Scientist: The target is a DUF3168 domain-containing protein from Staphylococcus.

Target sequence: MSRHPLVRMYQLINSNDELVQLIKSKQKTKTDELPIFTFKIPETYQKTEYAPFIRLTVINLGNAVYRDNDSDHYLFSFAVETFAKSISEAYEISQKIISIFKTIDSKCFAQDLSEDEEFSLYNNMLSFRVLLNGKEQ

Starting nanobody, numbered sequentially along its chain: QVQLVESGGGLVQAGGSLRLSCAASRSTFSFFLMGWYRQAPGKQRELVADIFREGIAFYADSVKGRFTIARDNAKNTAYLQMNSLKPEDTAVYYCNALSQRRKGAELWGQGTQVTVSS

The two are predicted to dock like this:
């Protein structure tokens, strides 16, 4: 069994120096940990003062799409949401995220902007698709 | 320096149960993912179960329905309840954790022996 593929996606963005520096440049309160979450954002983080923060979620982990001699290949779709104080900040961070996932041939196939009125935050949701080899998970 | 400390291993008869614990030496350390790997003599280390901070867990097919992973985020502690143990579950079980800190990416415990006699 390999780790869930969302772990690799998390590690790619959490370890990228340019993204880390970009996020830190926008934070009012500096911390040792980046505000990058999987599945759920803790309630203690759902405040404008902690923006920008990022959430990764699963859209779909499909069955094998083809098999070569030694493994199945799977289509994995996931979302990366950037919550930010402004549309321009959300887009700037999103463009860096898109470039990071290009390095593993993960194409962004949708962007969906919305506003969270309660917290006065913008959410730019990026949808990605990547072909995974079962041996590489 | 943060270390993972496993406990709860031992010798048990087939069909029995054990509960493994894994705690960070500093309780304020945050982990995005915690879990267990196991390694039998002469075999490759394999993932048994892991659990995201949000409580979503994944299991190897060989342990589904028998093992349950849980975590206490306030204590940075993970637990593996192992029921209906089989001789093929005999291995050294290693705790693993992925840090949310950029520089402290992955930690391993020393391992705890689990032996299941027939």
């Amino acid at each position: 069994m390999s780790r869930h593929p969302l772990v690799r996606m998390y590690q790619l963005i959490n370890s990228n120096d340019e993204l880390v520096q970009l996020i830190k440049s926008k934070q009012k309160t500096k911390t040792d940990e980046l505000p990058i979450f999987t599945f759920k954002i803790p309630e203690t983080y759902q405040k404008t003062e902690y923006a920008p923060f990022i959430r990764l979620t699963v859209i779909n982990l499909g069955n094998a799409v083809y098999r070569d001699n030694d493994s199945d290949h799977y289509l994995f779709s996931f979302a990366v949401e950037t919550f930010a104080k402004s549309i321009s900040e959300a887009y700037e961070i999103s463009q860096k995220i898109i470039s990071i996932f290009k390095t593993i041939d993960s194409k962004c196939f949708a962007q969906d902007l919305s506003e969270d009125e309660e917290f006065s935050l913008y959410n730019n949701m990026l949808s990605f698709r990547v072909l995974l080899n079962g041996k590489e998970q | 320096q943060v270390q993972l400390v496993e406990s709860g291993g031992g010798l048990v008869q087939a069909g029995g149960s054990l509960r493994l614990s894994c705690a960070a030496s500093r309780s304020t350390f945050s982990f995005f993912l915690m879990g267990w790997y196991r390694q039998a003599p002469g075999k490759q280390r394999e993932l048994v179960a892991d659990i995201f901070r949000e409580g979503i867990a994944f299991y190897a097919d060989s342990v589904k329905g028998r093992f349950t992973i849980a975590r206490d985020n306030a204590k940075n502690t993970a637990y593996l309840q192992m029921n209906s143990l089989k001789p093929e579950d005999t291995a050294v079980y290693y705790c693993n954790a992925l840090s949310q800190r950029r520089k402290g990416a992955e930690l391993w415990g020393q391992g705890t022996q689990v032996t299941v006699s027939s």

Colleague: All structures and binding effects here are computed estimates, untested by experiment.

Scientist: Is predicted binding gained or reduced with serine in place of Arg102 and arginine in place of Lys103, in the binder's CDR3?

Colleague: Gained, and this variant becomes the working design. The salt bridge to the target's Asp17 passes from Arg102 to Arg103, where lysine had no steady contact. Ser102 still rests against the target's Val20 and adds Leu34. The charge may be better placed one residue along, though the mutations are not tested separately.

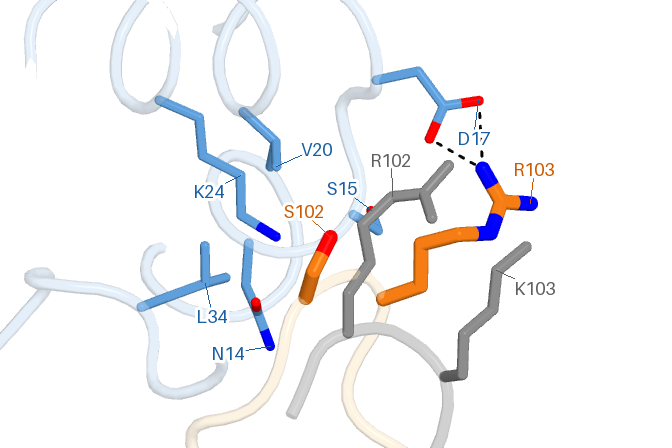
Ser102 and Arg103 near target Asp17, Val20 and Leu34, with old side chains gray, new ones orange and target residues blue. Dashes in these pictures mark polar contacts in a single prediction; only those that persist from model to model count as bonds in the text.

Scientist: Does glutamate in place of Phe52, in CDR2, make the modelled binder stickier?

Colleague: No, far less sticky, so Phe52 stays. Its ring lies against the target's His4, Val7, Thr38 and Phe39, while the variant has no reliable docked position. Burying a charge in that largely nonpolar patch is probably costly.

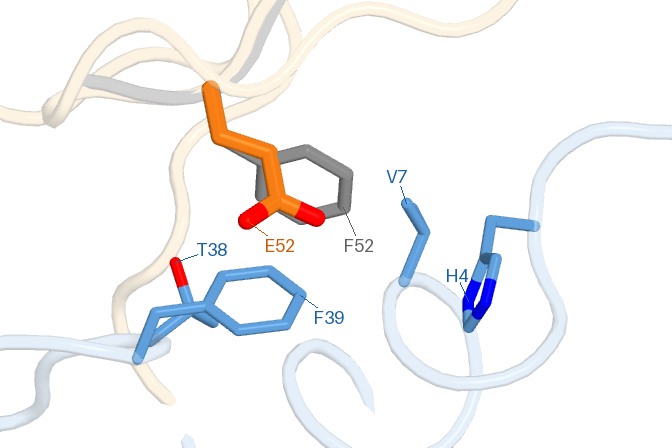
Glutamate in place of Phe52, overlaid on the earlier pose beside target His4, Val7, Thr38 and Phe39.

Scientist: How does serine in place of Gln100, in CDR3, affect the computed favourability of binding?

Colleague: It goes up, and Ser100 joins the working design. Glutamine touched the target's Glu33 and Phe37 and hydrogen-bonded to the backbone of Leu34 and Ile36. Serine keeps only Glu33, but its backbone bonds to target Asn14. Binder Phe32 now reaches target Gln11, Phe58 reaches Phe39, and Arg53 bonds to the Ile36 backbone. A smaller residue may let the loops settle closer.

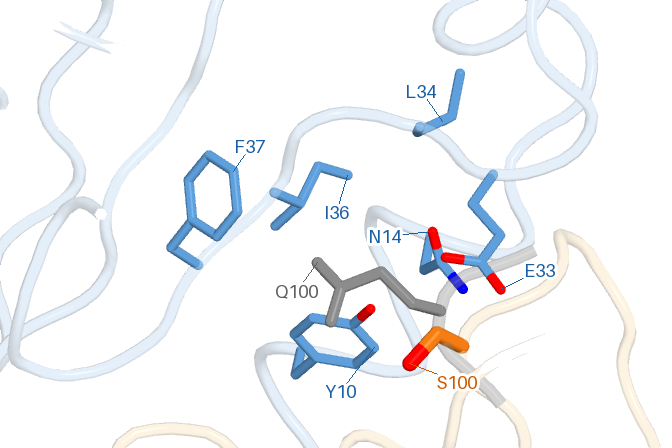
Serine in place of Gln100, with target Asn14, Glu33, Leu34, Ile36 and Phe37.

Scientist: Would tyrosine in place of Leu33 in CDR1, with lysine in place of Arg53 and valine in place of Ile56 in CDR2, make predicted binding worse or better?

Colleague: Better, and all three carry forward. Tyr33 keeps leucine's contact with target Val7 and extends to Arg3, which binder Leu98 largely releases. Lys53 preserves the bond to the target's Ile36 backbone, and Val56 still meets Phe39. An aromatic ring is a good partner for arginine, but no single mutation can take the credit.

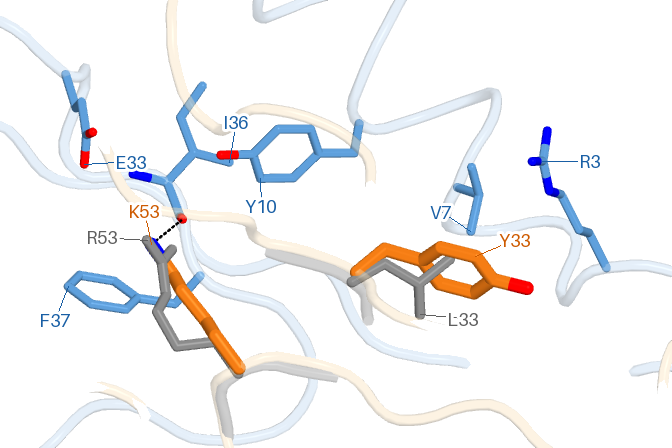
Tyrosine in place of Leu33 and lysine in place of Arg53, with target Arg3, Val7 and Ile36.

Scientist: With tryptophan in place of Phe32 in CDR1 and tyrosine in place of Phe58 in CDR2, how does predicted affinity compare with the working design?

Colleague: It falls far short, so neither is kept. Phe32 covers Val7, Tyr10 and Gln11 on a target helix, and tryptophan trades Gln11 for Thr38. Tyr58 gains a hydrogen bond to target His4 but loses Phe39. The binder's Lys53 bond also goes, suggesting that the extra bulk disturbs the fit.

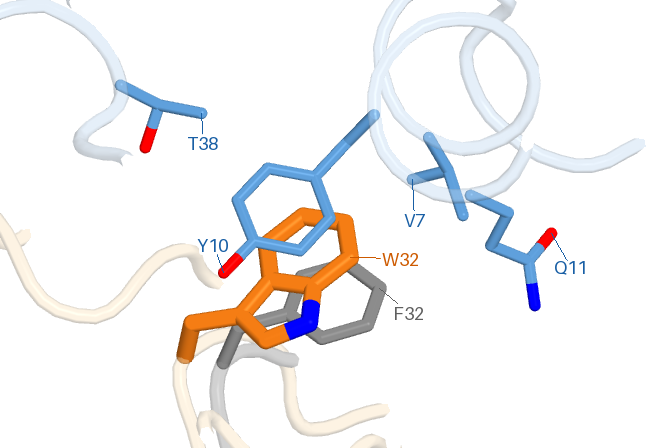
Tryptophan in place of Phe32, with target Val7, Tyr10, Gln11 and Thr38.

Scientist: Is leucine in place of each of Phe32, Ser100 and Arg101 expected to increase affinity?

Colleague: No, a decrease is expected, and the working design stands. Leu32 keeps target Tyr10 but exchanges Val7 and Gln11 for Thr38. In CDR3, Leu100 adds target Tyr10 and swaps its Asn14 bond for one to Leu34, while Leu101 lies against the acidic Asp32 and Glu33, unlikely partners for leucine. The binder's framework Tyr37 also loses its hydrogen bond to target Arg3.

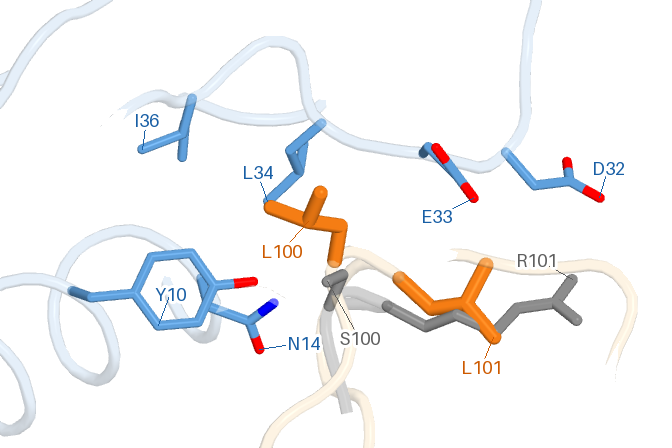
Leucine in place of Ser100 and Arg101, with target Tyr10, Asn14, Asp32, Glu33 and Leu34.

Scientist: Is modelled binding gained or reduced with valine in place of Phe32, glutamate in place of Tyr33 and, in CDR3, threonine in place of Leu98?

Colleague: Greatly reduced, so all are dropped. Val32 reaches only target Tyr10, and Glu33 only Val7, forming no salt bridge with Arg3. Thr98 does hydrogen-bond to Arg3, which leucine only grazed, but the binder's framework Tyr37 and Leu47 let go of that arginine. Losing two aromatic rings plausibly leaves the target helix poorly covered.

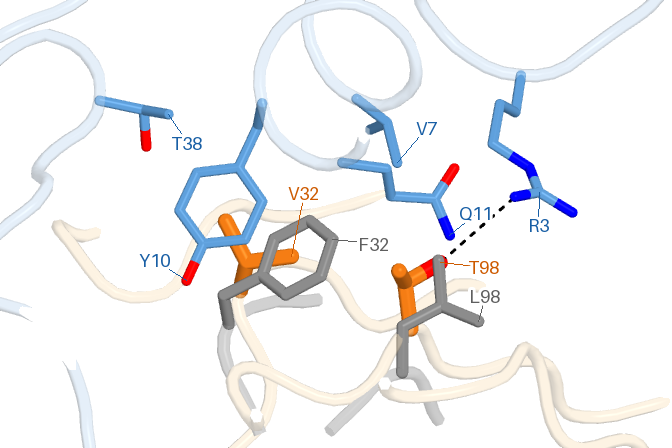
Valine in place of Phe32 and threonine in place of Leu98, with target Arg3, Val7, Tyr10 and Gln11.

Scientist: Does tyrosine in place of Phe29, in CDR1, make the binder stickier in the predictions?

Colleague: No, about equally sticky, and Phe29 stays. Either ring only brushes the target's Glu33, so the added hydroxyl apparently has little to do.

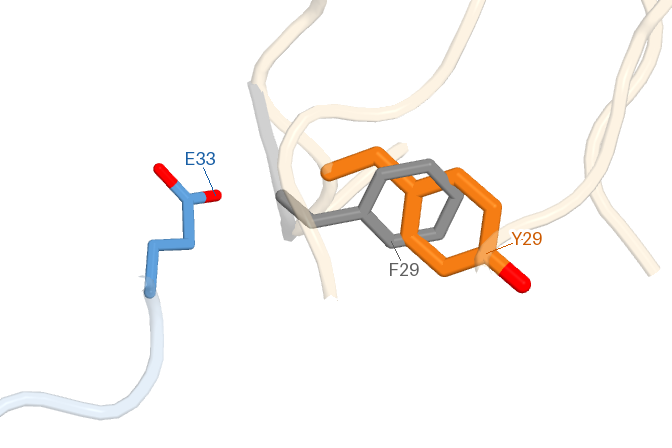
Tyrosine in place of Phe29, with target Glu33.

Scientist: What happens to the computed favourability of binding with alanine in place of Phe32 and, in CDR3, histidine in place of Asn96 and asparagine in place of Ser100?

Colleague: It drops sharply, and none is kept. The original residues engage the target's Val7, Tyr10, Gln11, Arg3, Asn14 and Glu33, whereas the variant cannot be placed with confidence. Alanine probably leaves a gap where the ring was, but the three effects are entangled.

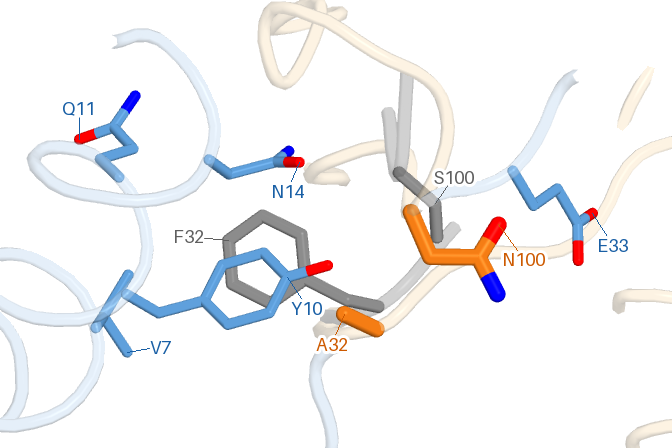
Alanine in place of Phe32 and asparagine in place of Ser100, with target Val7, Tyr10, Gln11, Asn14 and Glu33.

Scientist: Would leucine in place of Tyr33, with valine in place of Glu106 in CDR3, make modelled binding worse or better?

Colleague: Much worse, so both are set aside. Leu33 touches the same target residues as tyrosine, Arg3 and Val7. Val106 gives up the salt bridge to Arg3 and finds no lasting contact. That lost charge pair is the likelier cause, though the reversion at binder position 33 may contribute.

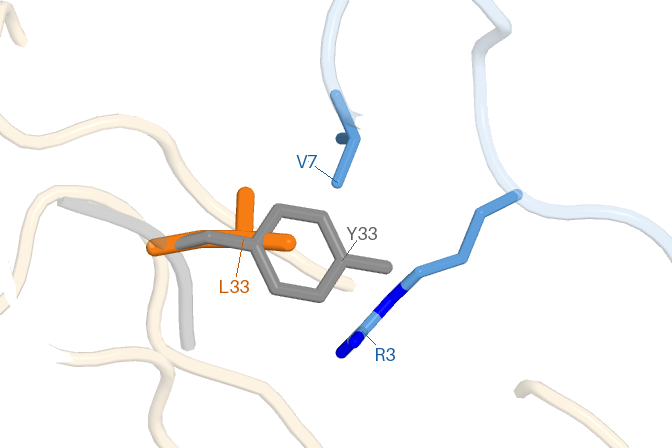
Leucine in place of Tyr33, with target Arg3 and Val7.

Scientist: How does predicted affinity compare with isoleucine in place of Phe52, asparagine in place of Glu54 in CDR2, and tyrosine in place of Glu106?

Colleague: It falls far below the working design, which stays. No dependable bound arrangement emerges. Besides removing the Phe52 ring and the Arg3 salt bridge, this replaces Glu54, which hydrogen-bonds to the side chain and backbone of target Thr38 and lies against Phe37 and Lys40. Any of these losses could matter.

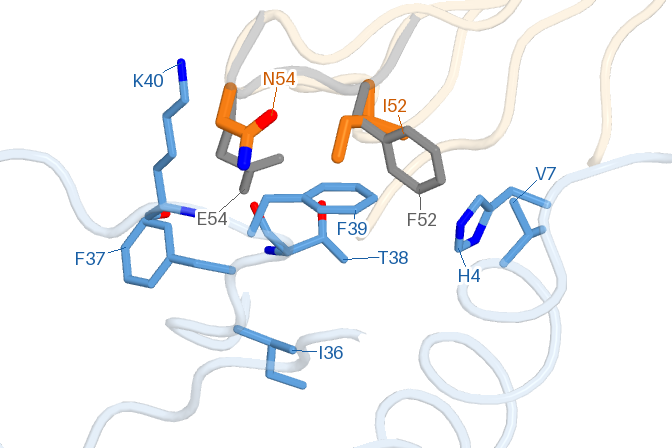
Isoleucine in place of Phe52 and asparagine in place of Glu54, overlaid on the earlier pose near target His4, Val7, Thr38, Phe39 and Lys40.

Scientist: Is isoleucine in place of Phe58 expected to increase affinity?

Colleague: No, a large decrease is expected, and Phe58 remains. Phenylalanine spans the target's His4 and Phe39, while isoleucine meets only His4. Binder Phe52 loses His4 too, and the Lys53 bond disappears. Being hydrophobic seems insufficient here without the ring's shape and reach.

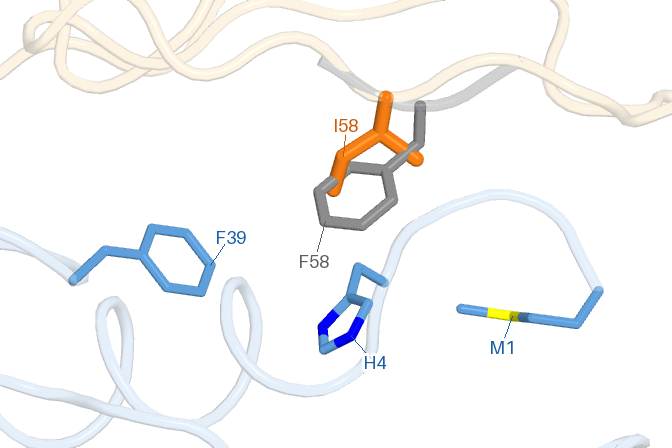
Isoleucine in place of Phe58, with target Met1, His4 and Phe39.

Scientist: Is predicted binding gained or reduced with proline in place of Leu98?

Colleague: Heavily reduced, so leucine stays. It only skims the target's Arg3, Val7 and Gln11, whereas proline presses on Tyr10 and the binder shifts. Binder Phe32 leaves target Val7, and Ser30 loses its bonds to Glu33. Proline's rigid backbone may reshape CDR3.

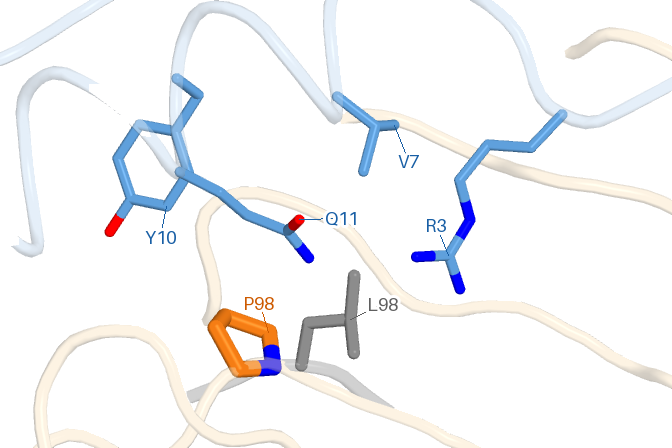
Proline in place of Leu98, with target Arg3, Val7, Tyr10 and Gln11.

Scientist: Does histidine in place of Asn96, on its own, make the modelled binder stickier?

Colleague: No, about equally sticky, and Asn96 is retained. Its hydrogen bond to target Arg3 becomes a glancing contact, so that bond seems dispensable. The earlier loss involving His96 therefore more likely comes from Ala32, Asn100 or the combination.

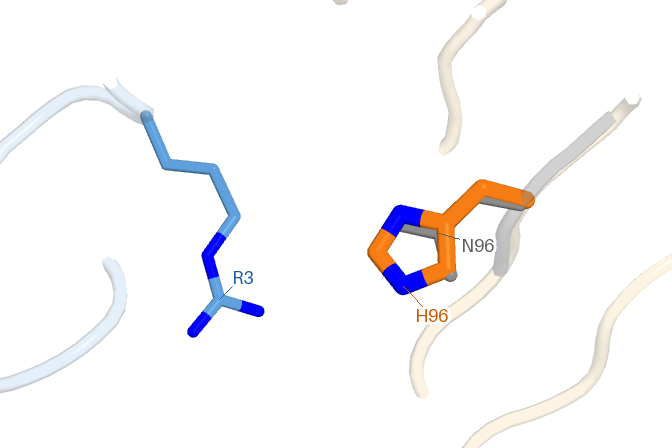
Histidine in place of Asn96, with target Arg3.

Scientist: How does isoleucine in place of Tyr59, in CDR2, affect the computed favourability of binding?

Colleague: It is essentially unaffected, and Tyr59 stays. Both side chains make only faint contact with target Met1, which suggests a peripheral position.

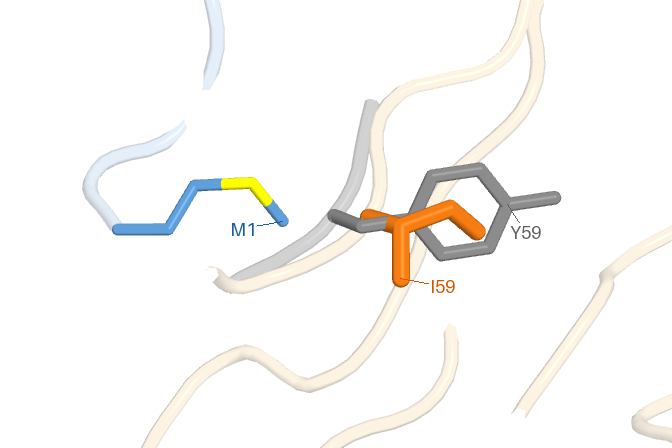
Isoleucine in place of Tyr59, with target Met1.

Scientist: Would leucine in place of Ser100, alone, make predicted binding worse or better?

Colleague: Much worse, so serine stays. Leucine keeps the contacts with target Asn14 and Glu33 and adds Tyr10, but binder Ser30 loses its backbone bond to Glu33, and Ser102 its bond to Asn14. As with glutamine, bulk here may keep the loops from settling. The earlier variant with three leucines loses less, which the contacts do not explain.

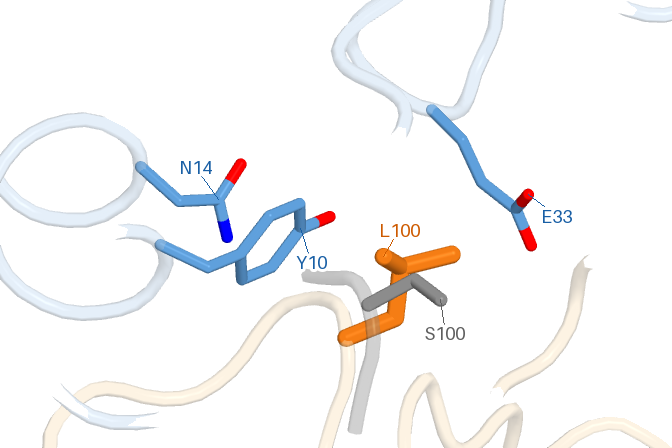
Leucine in place of Ser100, with target Tyr10, Asn14 and Glu33.

Scientist: How does predicted affinity compare with serine in place of Phe58, asparagine in place of Ser100 and histidine in place of Arg101?

Colleague: It falls far short of the working design, so none is adopted. Ser58 abandons target His4 and Phe39 for Met1. Asn100 adds Tyr10 but loses the Asn14 bond, while His101 keeps its own and adds Asp32 and Glu33. This fits a need for a ring at binder position 58 and a small residue at 100, without isolating either.

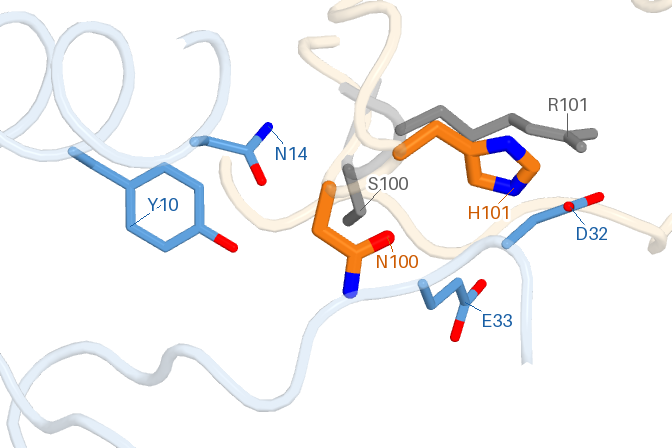
Asparagine in place of Ser100 and histidine in place of Arg101, with target Tyr10, Asn14, Asp32 and Glu33.

Scientist: Which design is best overall?

Colleague: The working design with Tyr33, Lys53, Val56, Ser100, Ser102 and Arg103. It has a confidently modelled interface and is predicted to bind far better than the start.

Its sequence: QVQLVESGGGLVQAGGSLRLSCAASRSTFSFFYMGWYRQAPGKQRELVADIFKEGVAFYADSVKGRFTIARDNAKNTAYLQMNSLKPEDTAVYYCNALSSRSRGAELWGQGTQVTVSS

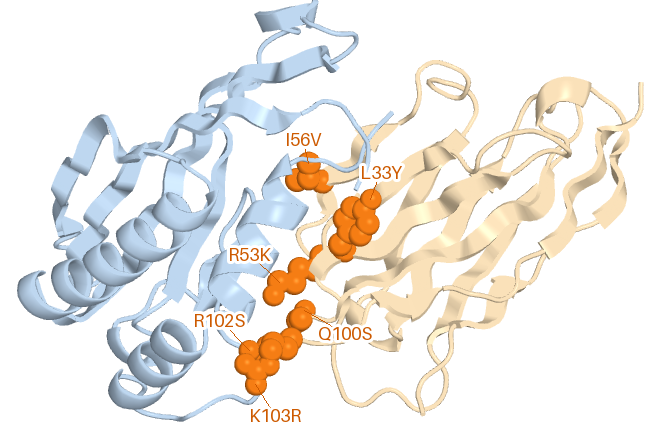
The final complex, with the target pale blue, the binder pale orange and side chains that differ from the start as orange spheres.

Scientist: What does this target want from a binder?

Colleague: The predictions favor phenylalanine at binder positions 52 and 58, covering the target's His4 and Phe39, and a small serine at 100. With less certainty, since these change only alongside other mutations, they favor Phe32 against the target helix, Tyr33 and an acidic Glu106 at target Arg3, Glu54 bonding to target Thr38, and a basic Arg103 paired with target Asp17.

Binder positions 29, 59 and 96 tolerate the one substitution each receives. The predictions argue against a charge at 52, losing the ring at 58, proline at 98 and bulk at 100. An added contact is a poor bargain when it costs the neighbouring residues their fit.